Replacements in a minibinder against a DUF371 domain-containing protein

The target was a DUF371 domain-containing protein from a Thermoproteota archaeon.

Target sequence: MRFHSEAAFAVRARGHPNVRARHRTTMEVTRDDYLTERGDCILAIEADAACSDVPDWLREHLRSGGWVLIELEVETEGGGGGEAFSFRARGDPRLTLASDRSIVIRRSSYVDDRTLAVLAEAAAADVPRSMVRALRAGARLTLTVRPLVGGAGAEGDHRNP

Starting binder sequence: MKYSEKYFILLEILKILKELLKILDKEYKKTGDQEVSTMIDEVLELIDIVQHKIDEEERKARQ

A model of the two together, with the target as the first chain:
């Protein structure tokens, strides 16, 4: 069976002049309305959702260790289409999805309340620099999470640090 | 299995980093301070580095 789920969970946020996106193992979007100059993993602020807002159907998929497709889309002034970047990540039975402040995606298998997915194929440092420049200029970000079923291949391993 | 002295040092470093992470996590839950979450992410990067080195030592010990 080869198909993508029609369901998606979308988070909307905006960039900030302090976006650096240089963290090698993590990326984050946050509900916070500020970003300090030291934040290397935060891509966008004023997110309209956090881990605690993940709907039950996606929460169930993630906690079963299911894979997801993560898509980042930035759009510039004018609201037209922009750049997109996608990668895969995996759920984990240890996920609490309890944070009401942010969503973190990790290359590692570390889990805390902010963690949505682990074993990600990308982190903040892998986001195209053209997208990072747009975010530093205040572009809007949409982060979309889609469960991968049937056509995603064998379930991958994960290792806990 | 025969592990090097380096292996045991790395395990101790990992233990210390994980304890620091617990302290930072508690502080972040209390304050929501982004400087604390930045420190969490820095510690996680160090944990990843140390864990890879531990994995290498374990592989060497598997003869």
């Amino acid at each position: 069976m080869r198909f993508h789920s029609e369901a998606a969970f979308a988070v909307r946020a905006r960039g900030h002049p302090n976006v650096r996106a240089r963290h090698r193992t993590t990326m984050e979007v946050t509900r916070d309305d500020y970003l300090t100059e030291r934040g290397d993993c935060i891509l966008a602020i004023e997110a309209d959702a956090a881990c605690s807002d993940v709907p039950d159907w996606l929460r169930e998929h993630l906690r079963s260790g299911g894979w997801v497709l993560i898509e980042l889309e930035v759009e510039t002034e004018g609201g037209g289409g922009g750049e997109a970047f996608s990668f895969r990540a995996r759920g984990d039975p240890r996920l609490t999805l309890a944070s009401d402040r942010s969503i973190v995606i990790r290359r590692s298998s570390y889990v805390d309340d902010r963690t949505l997915a682990v074993l990600a194929e990308a982190a903040a440092a892998d986001v195209p620099r053209s997208m990072v420049r747009a975010l530093r200029a205040g572009a809007r970000l949409t982060l979309t999470v889609r469960p991968l079923v049937g056509g995603a291949g064998a379930e991958g391993d994960h290792r806990n640090p | 299995m025969k592990y090097s002295e380096k292996y045991f040092i790395l395990l101790e470093i990992l233990k210390i980093l994980k304890e620091l992470l617990k302290i930072l996590d508690k502080e972040y839950k209390k304050t929501g301070d982004q400087e604390v979450s930045t420190m969490i992410d820095e510690v996680l990067e160090l944990i990843d580095i140390v864990q890879h080195k531990i994995d290498e030592e374990e592989r060497k010990a598997r003869q």

All structures and binding effects described here were computed, not measured.

The first step, K29L/L44K, gave a predicted poorer binder than the starting design, which was kept. Binder K29, in helix 1, had only grazed target D113, while L44, in helix 2, had rested against target Y110. The variant could not be placed reliably, but burying lysine's charge against that ring may have been costly.

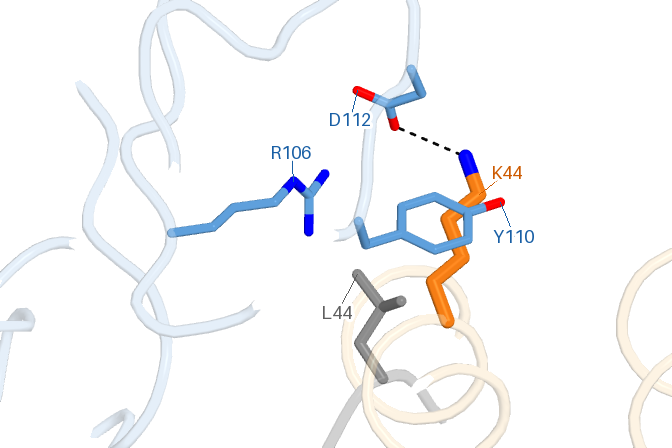
L44K near target R106, Y110 and D112, with the old side chain gray, the new one orange and target residues blue. These views use one predicted model apiece and draw its polar contacts as dashes; the text follows the consensus of the predictions, so the two can differ.

Q34Y/I40D, both in helix 2, loosened the predicted hold on the target and was dropped. Binder Q34 had hydrogen-bonded to target D32 and the backbone of Y34 and T36, whereas I40 had just brushed target R114. No dependable complex emerged, though tyrosine would be unlikely to reproduce those amide bonds.

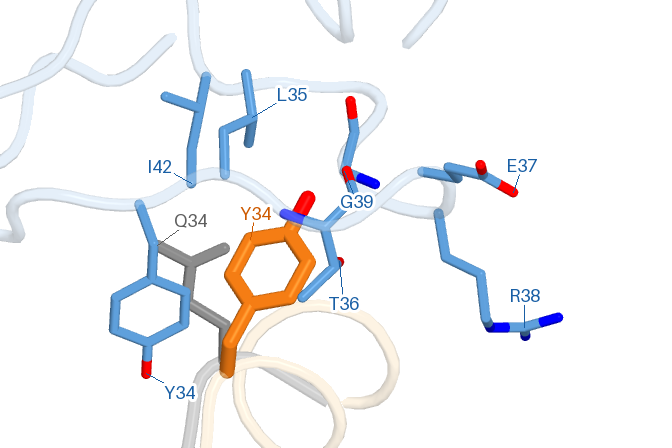
Q34Y, overlaid on the earlier pose, beside target Y34, T36 and R38.

With E45D/Q51W, the modelled interaction was undermined, and the starting design stayed. In helix 2, E45 had lain against target H23 and Q51 had no regular partner. The variant's position was uncertain, leaving the loss unexplained.

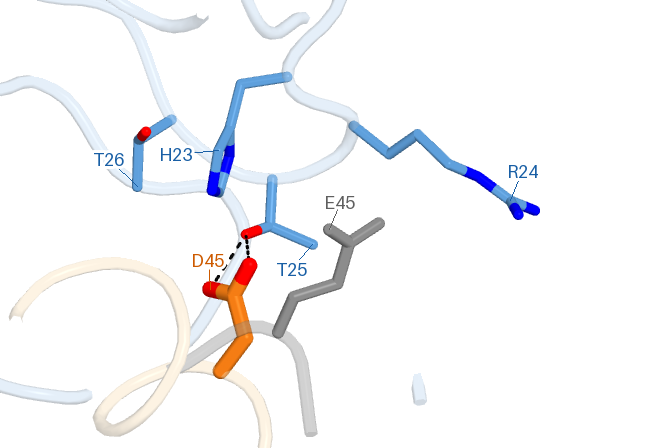
E45D beside target H23, R24 and T25.

Computationally, the binder carrying Q34E/L44M bound unfavorably compared with the starting design and was set aside. Its placement was again unresolved. Glutamate cannot donate glutamine's hydrogen bonds and might repel target D32, but methionine's fit against target Y110 could also have mattered.

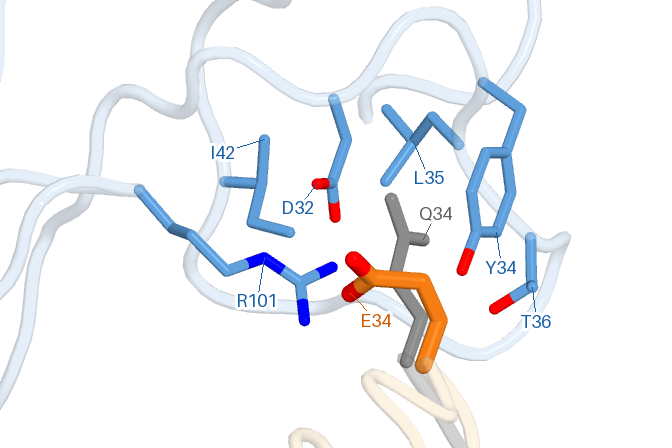
Q34E, overlaid on the earlier pose, near target D32, Y34 and T36.

T38F/I49D, in helix 2, made a likely better binder and became the best design so far. Binder T38 had touched target R38, and the larger phenylalanine also covered G39, where the absence of a side chain leaves room for a ring. Position 49, previously unengaged, formed a salt bridge with target R24, and binder E45 gained a hydrogen bond to that arginine's backbone. Either replacement could have helped.

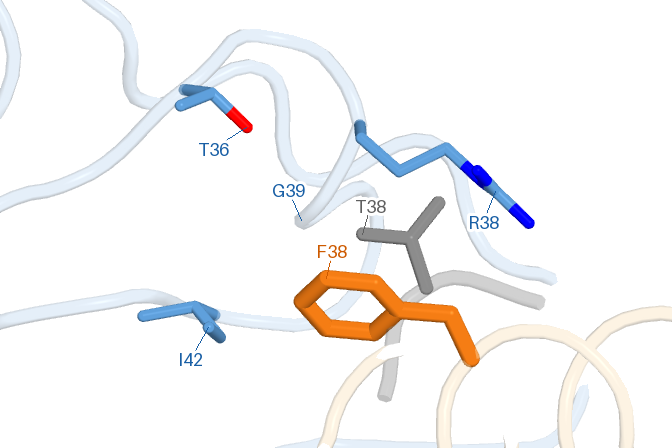
T38F among target T36, R38, G39 and I42.

M39D/D48Y left the predicted hold much tighter, and both replacements were carried forward. In helix 2, M39 had scarcely reached target R38, whereas aspartate formed a salt bridge with it. Binder D48 had met target T25, and tyrosine extended the contact to R107. Charge pairing and a broad ring both plausibly suited these arginine-rich loops.

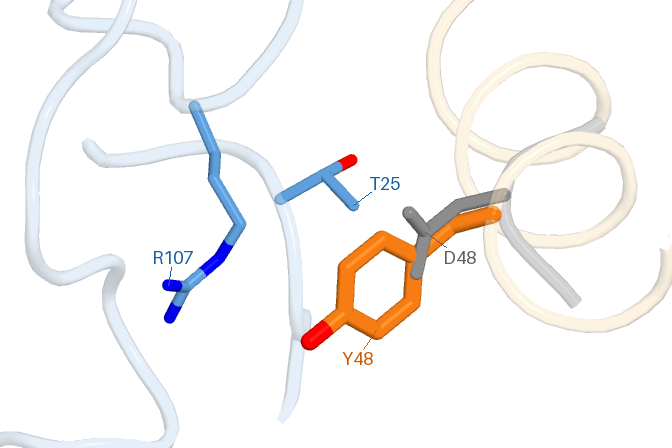
D48Y beside target T25 and R107.

Owing to L21Q/D25F, in helix 1, the computed interaction was severely undermined, and the pair was discarded. Q21 kept leucine's contact with target Y110 and added a hydrogen bond. F25, however, lost aspartate's hydrogen bond and packing with Y110 and merely skimmed D112. Binder Y28 also lost target D112 and D113. The tyrosine may prefer a nonpolar neighbor at 21 and an acceptor at 25.

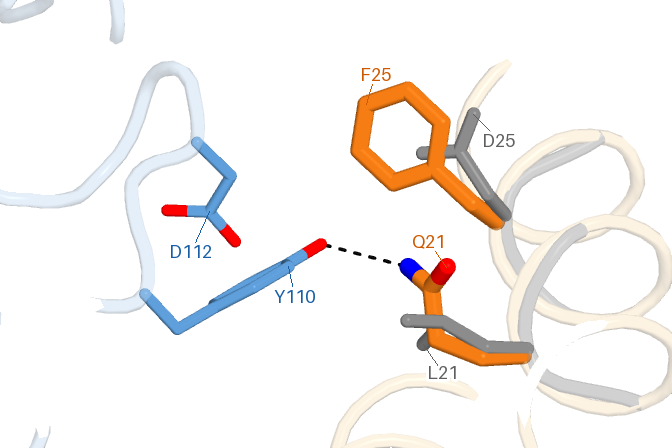
L21Q/D25F near target Y110 and D112, with the old binder overlaid on the new pose.

In the calculations, I40T/E42M bound far less favorably than the best design so far and was not kept. T40 still touched target Y110, as isoleucine had by this stage, but binder D25 lost its contacts with that ring. M42 gave up glutamate's salt bridge with target R38 and only grazed R38 and H23. Either loss might have contributed.

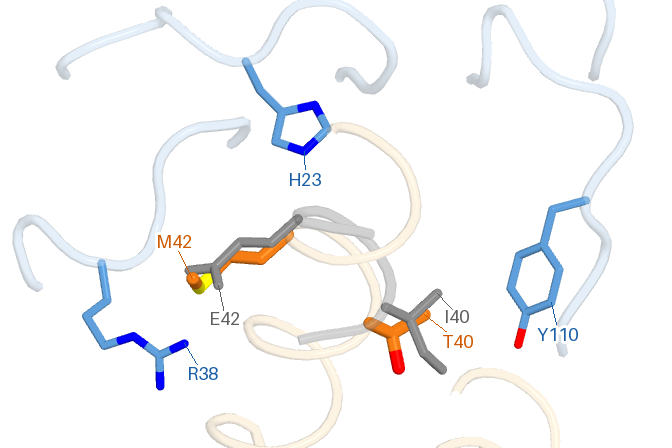
I40T/E42M near target H23, R38 and Y110.

D25E/D41E/E42N/Q51E gave a predicted better binder, which became the best design so far. E25 preserved the contacts with target Y110. In helix 2, D41 had engaged target H23 and R106; the longer E41 kept these, hydrogen-bonded to T26 in a strand, touched C41 and added a salt bridge with R114, despite lying near acidic D112. That reach may explain the gain, although it was not isolated. E51 stayed unengaged, and N42 lost the salt bridge with target R38, suggesting that this bridge was dispensable.

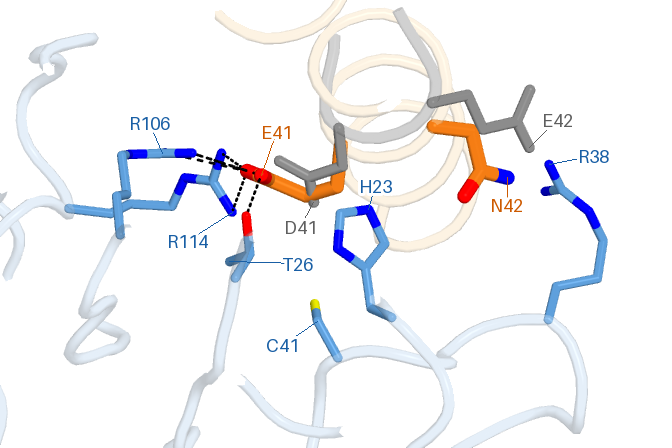
D41E/E42N among target H23, T26, R38, C41, R106 and R114.

Y28F/D55R left the predicted hold about as it was and was not adopted. In helix 1, Y28 had leaned on target R114, while phenylalanine only brushed R114 and R101. Position 55 had no lasting contact with either charge, so neither site seemed decisive.

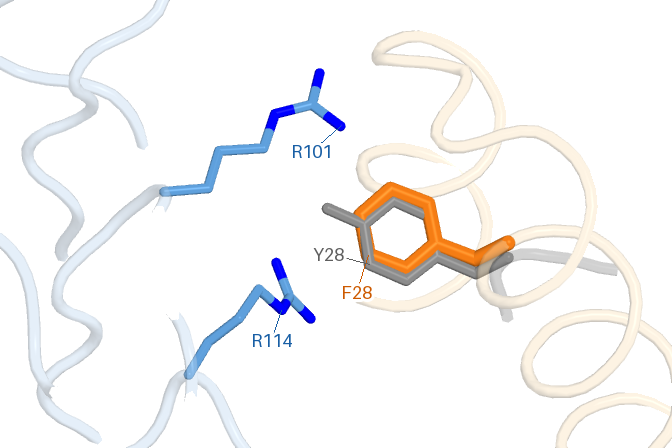
Y28F near target R101 and R114.

With S37Y/E45N, in helix 2, the modelled interaction was weakened, so neither was retained. S37 had hardly met target R114; tyrosine lay against it and hydrogen-bonded to target E28. N45 made hydrogen bonds to target H23 and T25 but lost glutamate's salt bridge with R24, and binder Q34 let go of target D32. The new bonds apparently did not compensate.

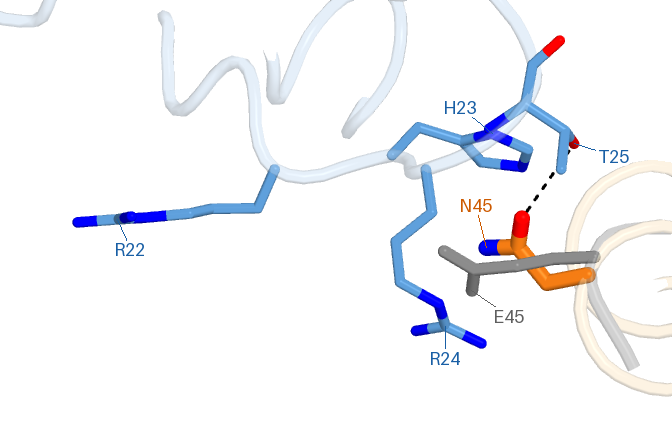
E45N beside target H23, R24 and T25.

Computationally, Y28F/L46V bound comparably to the best design so far, which stayed in place. F28 rested against target R114 as tyrosine had, and neither leucine nor valine at 46 engaged the target. Again the hydroxyl at 28 appeared unnecessary.

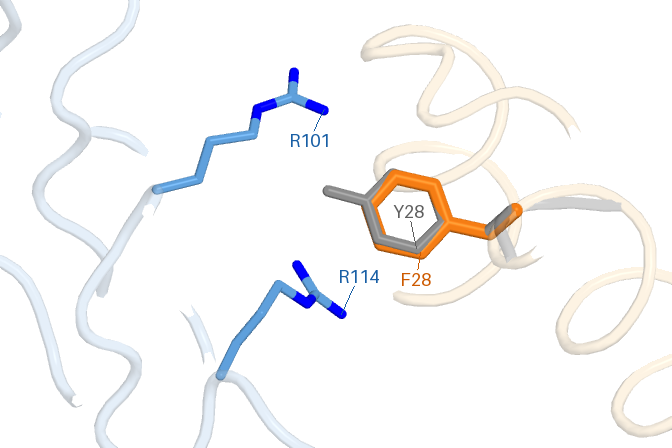
Y28F beside target R101 and R114.

F38V/E41D was a likely poorer binder and was dropped. V38 retained target R38 and G39 but no longer reached I42, which phenylalanine had come to touch. D41 kept the salt bridges with target R106 and R114, yet lost T26 and sat near acidic E28. Both shorter side chains probably filled their sites less well.

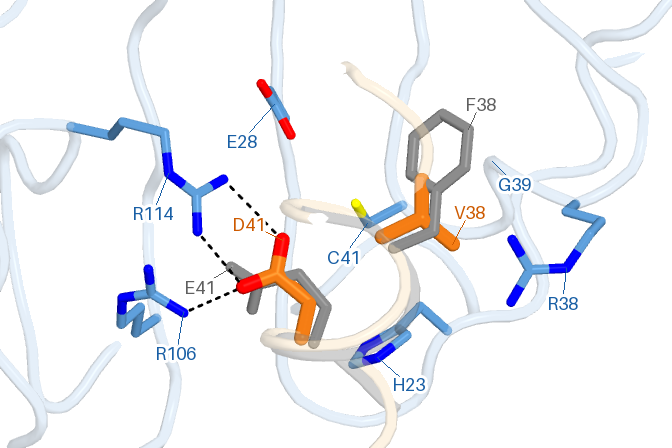
F38V/E41D near target H23, E28, R38, G39, R106 and R114.

G32W/E41Y left the predicted hold much looser and was rejected. In the loop between the helices, tryptophan traded glycine's backbone hydrogen bond to target R101 for packing. Y41 made broad contact, including hydrogen bonds to target E28 and R114, but forfeited the salt bridges and the backbone bond to H23. Bulk seemed a poor substitute for charge, though the loop replacement may also have hurt.

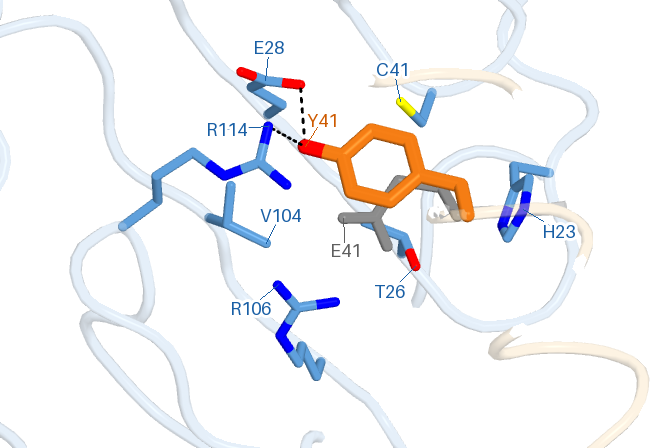
E41Y among target H23, T26, E28, R106 and R114.

Due to L21F/Q34M/D39E/E45P, the computed interaction was strongly undermined, and none was kept. F21 and E39 maintained the contacts with target Y110 and R38, respectively. M34 lost glutamine's hold on target D32 and Y34, while P45 lost R24 and kept only H23. Proline may also have distorted helix 2.

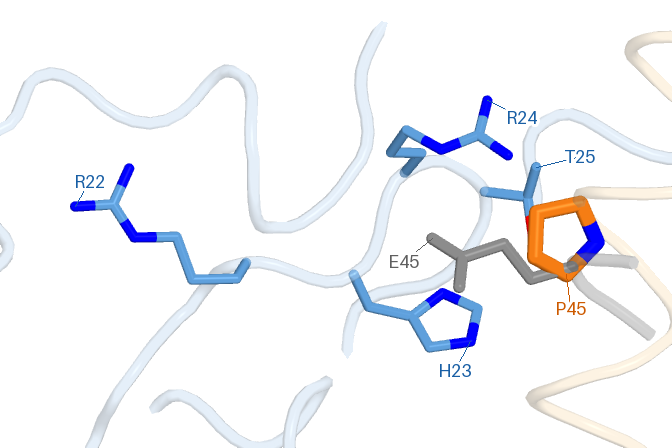
E45P beside target H23, R24 and T25.

In the model, G32I/F38L/E41Q/L44N bound unfavorably compared with the best design so far and was set aside. I32 preserved the backbone bond to target R101, and N44 still touched Y110, though with a more polar side chain. L38 fell short of target I42. Neutral Q41 hydrogen-bonded to target E28 and R106 but lost T26 and the salt bridges, consistent with a preference for glutamate there.

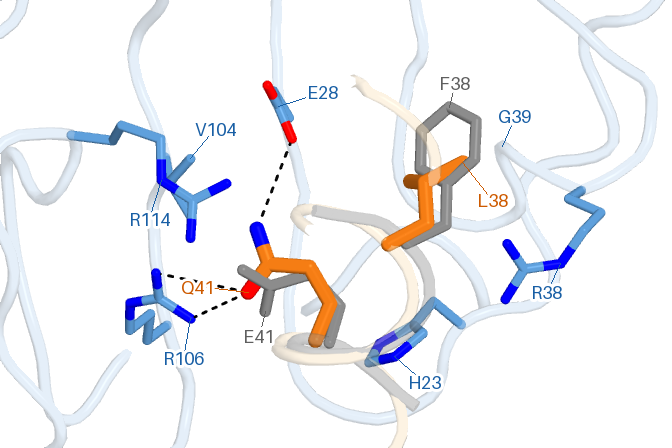
F38L/E41Q near target H23, E28, R38, G39, R106 and R114.

F38I/D49I produced a predicted poorer binder and was not taken forward. Like valine and leucine, I38 met target R38 and G39 but missed I42. I49 touched target R24 without aspartate's salt bridge, and binder Y48 lost target S108. Losing either the ring or the charge could account for the decline.

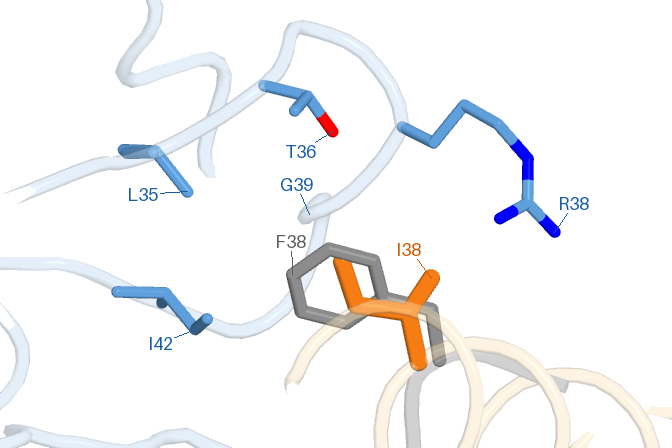
F38I among target T36, R38, G39 and I42.

The best design overall came from the ninth step. It carried D25E/T38F/M39D/D41E/E42N/D48Y/I49D/Q51E and was predicted to bind far better than the start, with a confidently modelled interface.

Final sequence: MKYSEKYFILLEILKILKELLKILEKEYKKTGDQEVSFDIENVLELIYDVEHKIDEEERKARQ

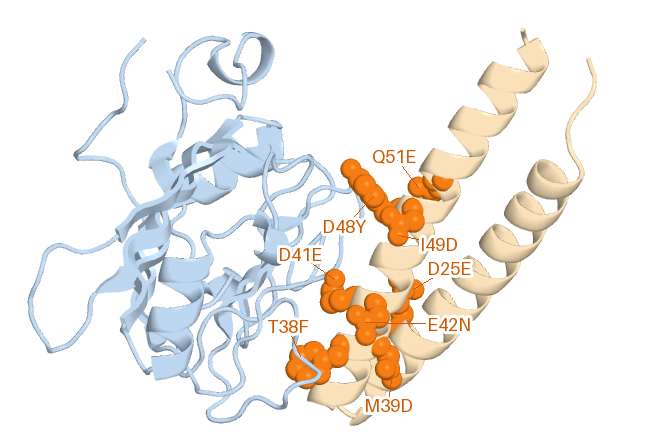
The final complex, with the target pale blue, the binder pale orange and side chains differing from the start as orange spheres.

The predictions favored a binder whose second helix met the target's arginines with acids: D39 for target R38, E45 and D49 for R24, and E41 for R106 and R114, with enough length to reach T26. They also favored rings, with F38 over target R38, G39 and I42, and Y48 against T25, R107 and S108. Target Y110 was best served by leucines at binder 21 and 44 and a hydrogen-bonding acid at 25. Binder Q34 supplied an amide for target D32 and the Y34 backbone, while position 28 accepted tyrosine or phenylalanine.

Variants fared worse when they shortened or neutralized binder E41 or E45, removed the ring at 38, replaced Q34 or L44, or enlarged G32. Because replacements always came in groups, these preferences remained inferences about individual positions.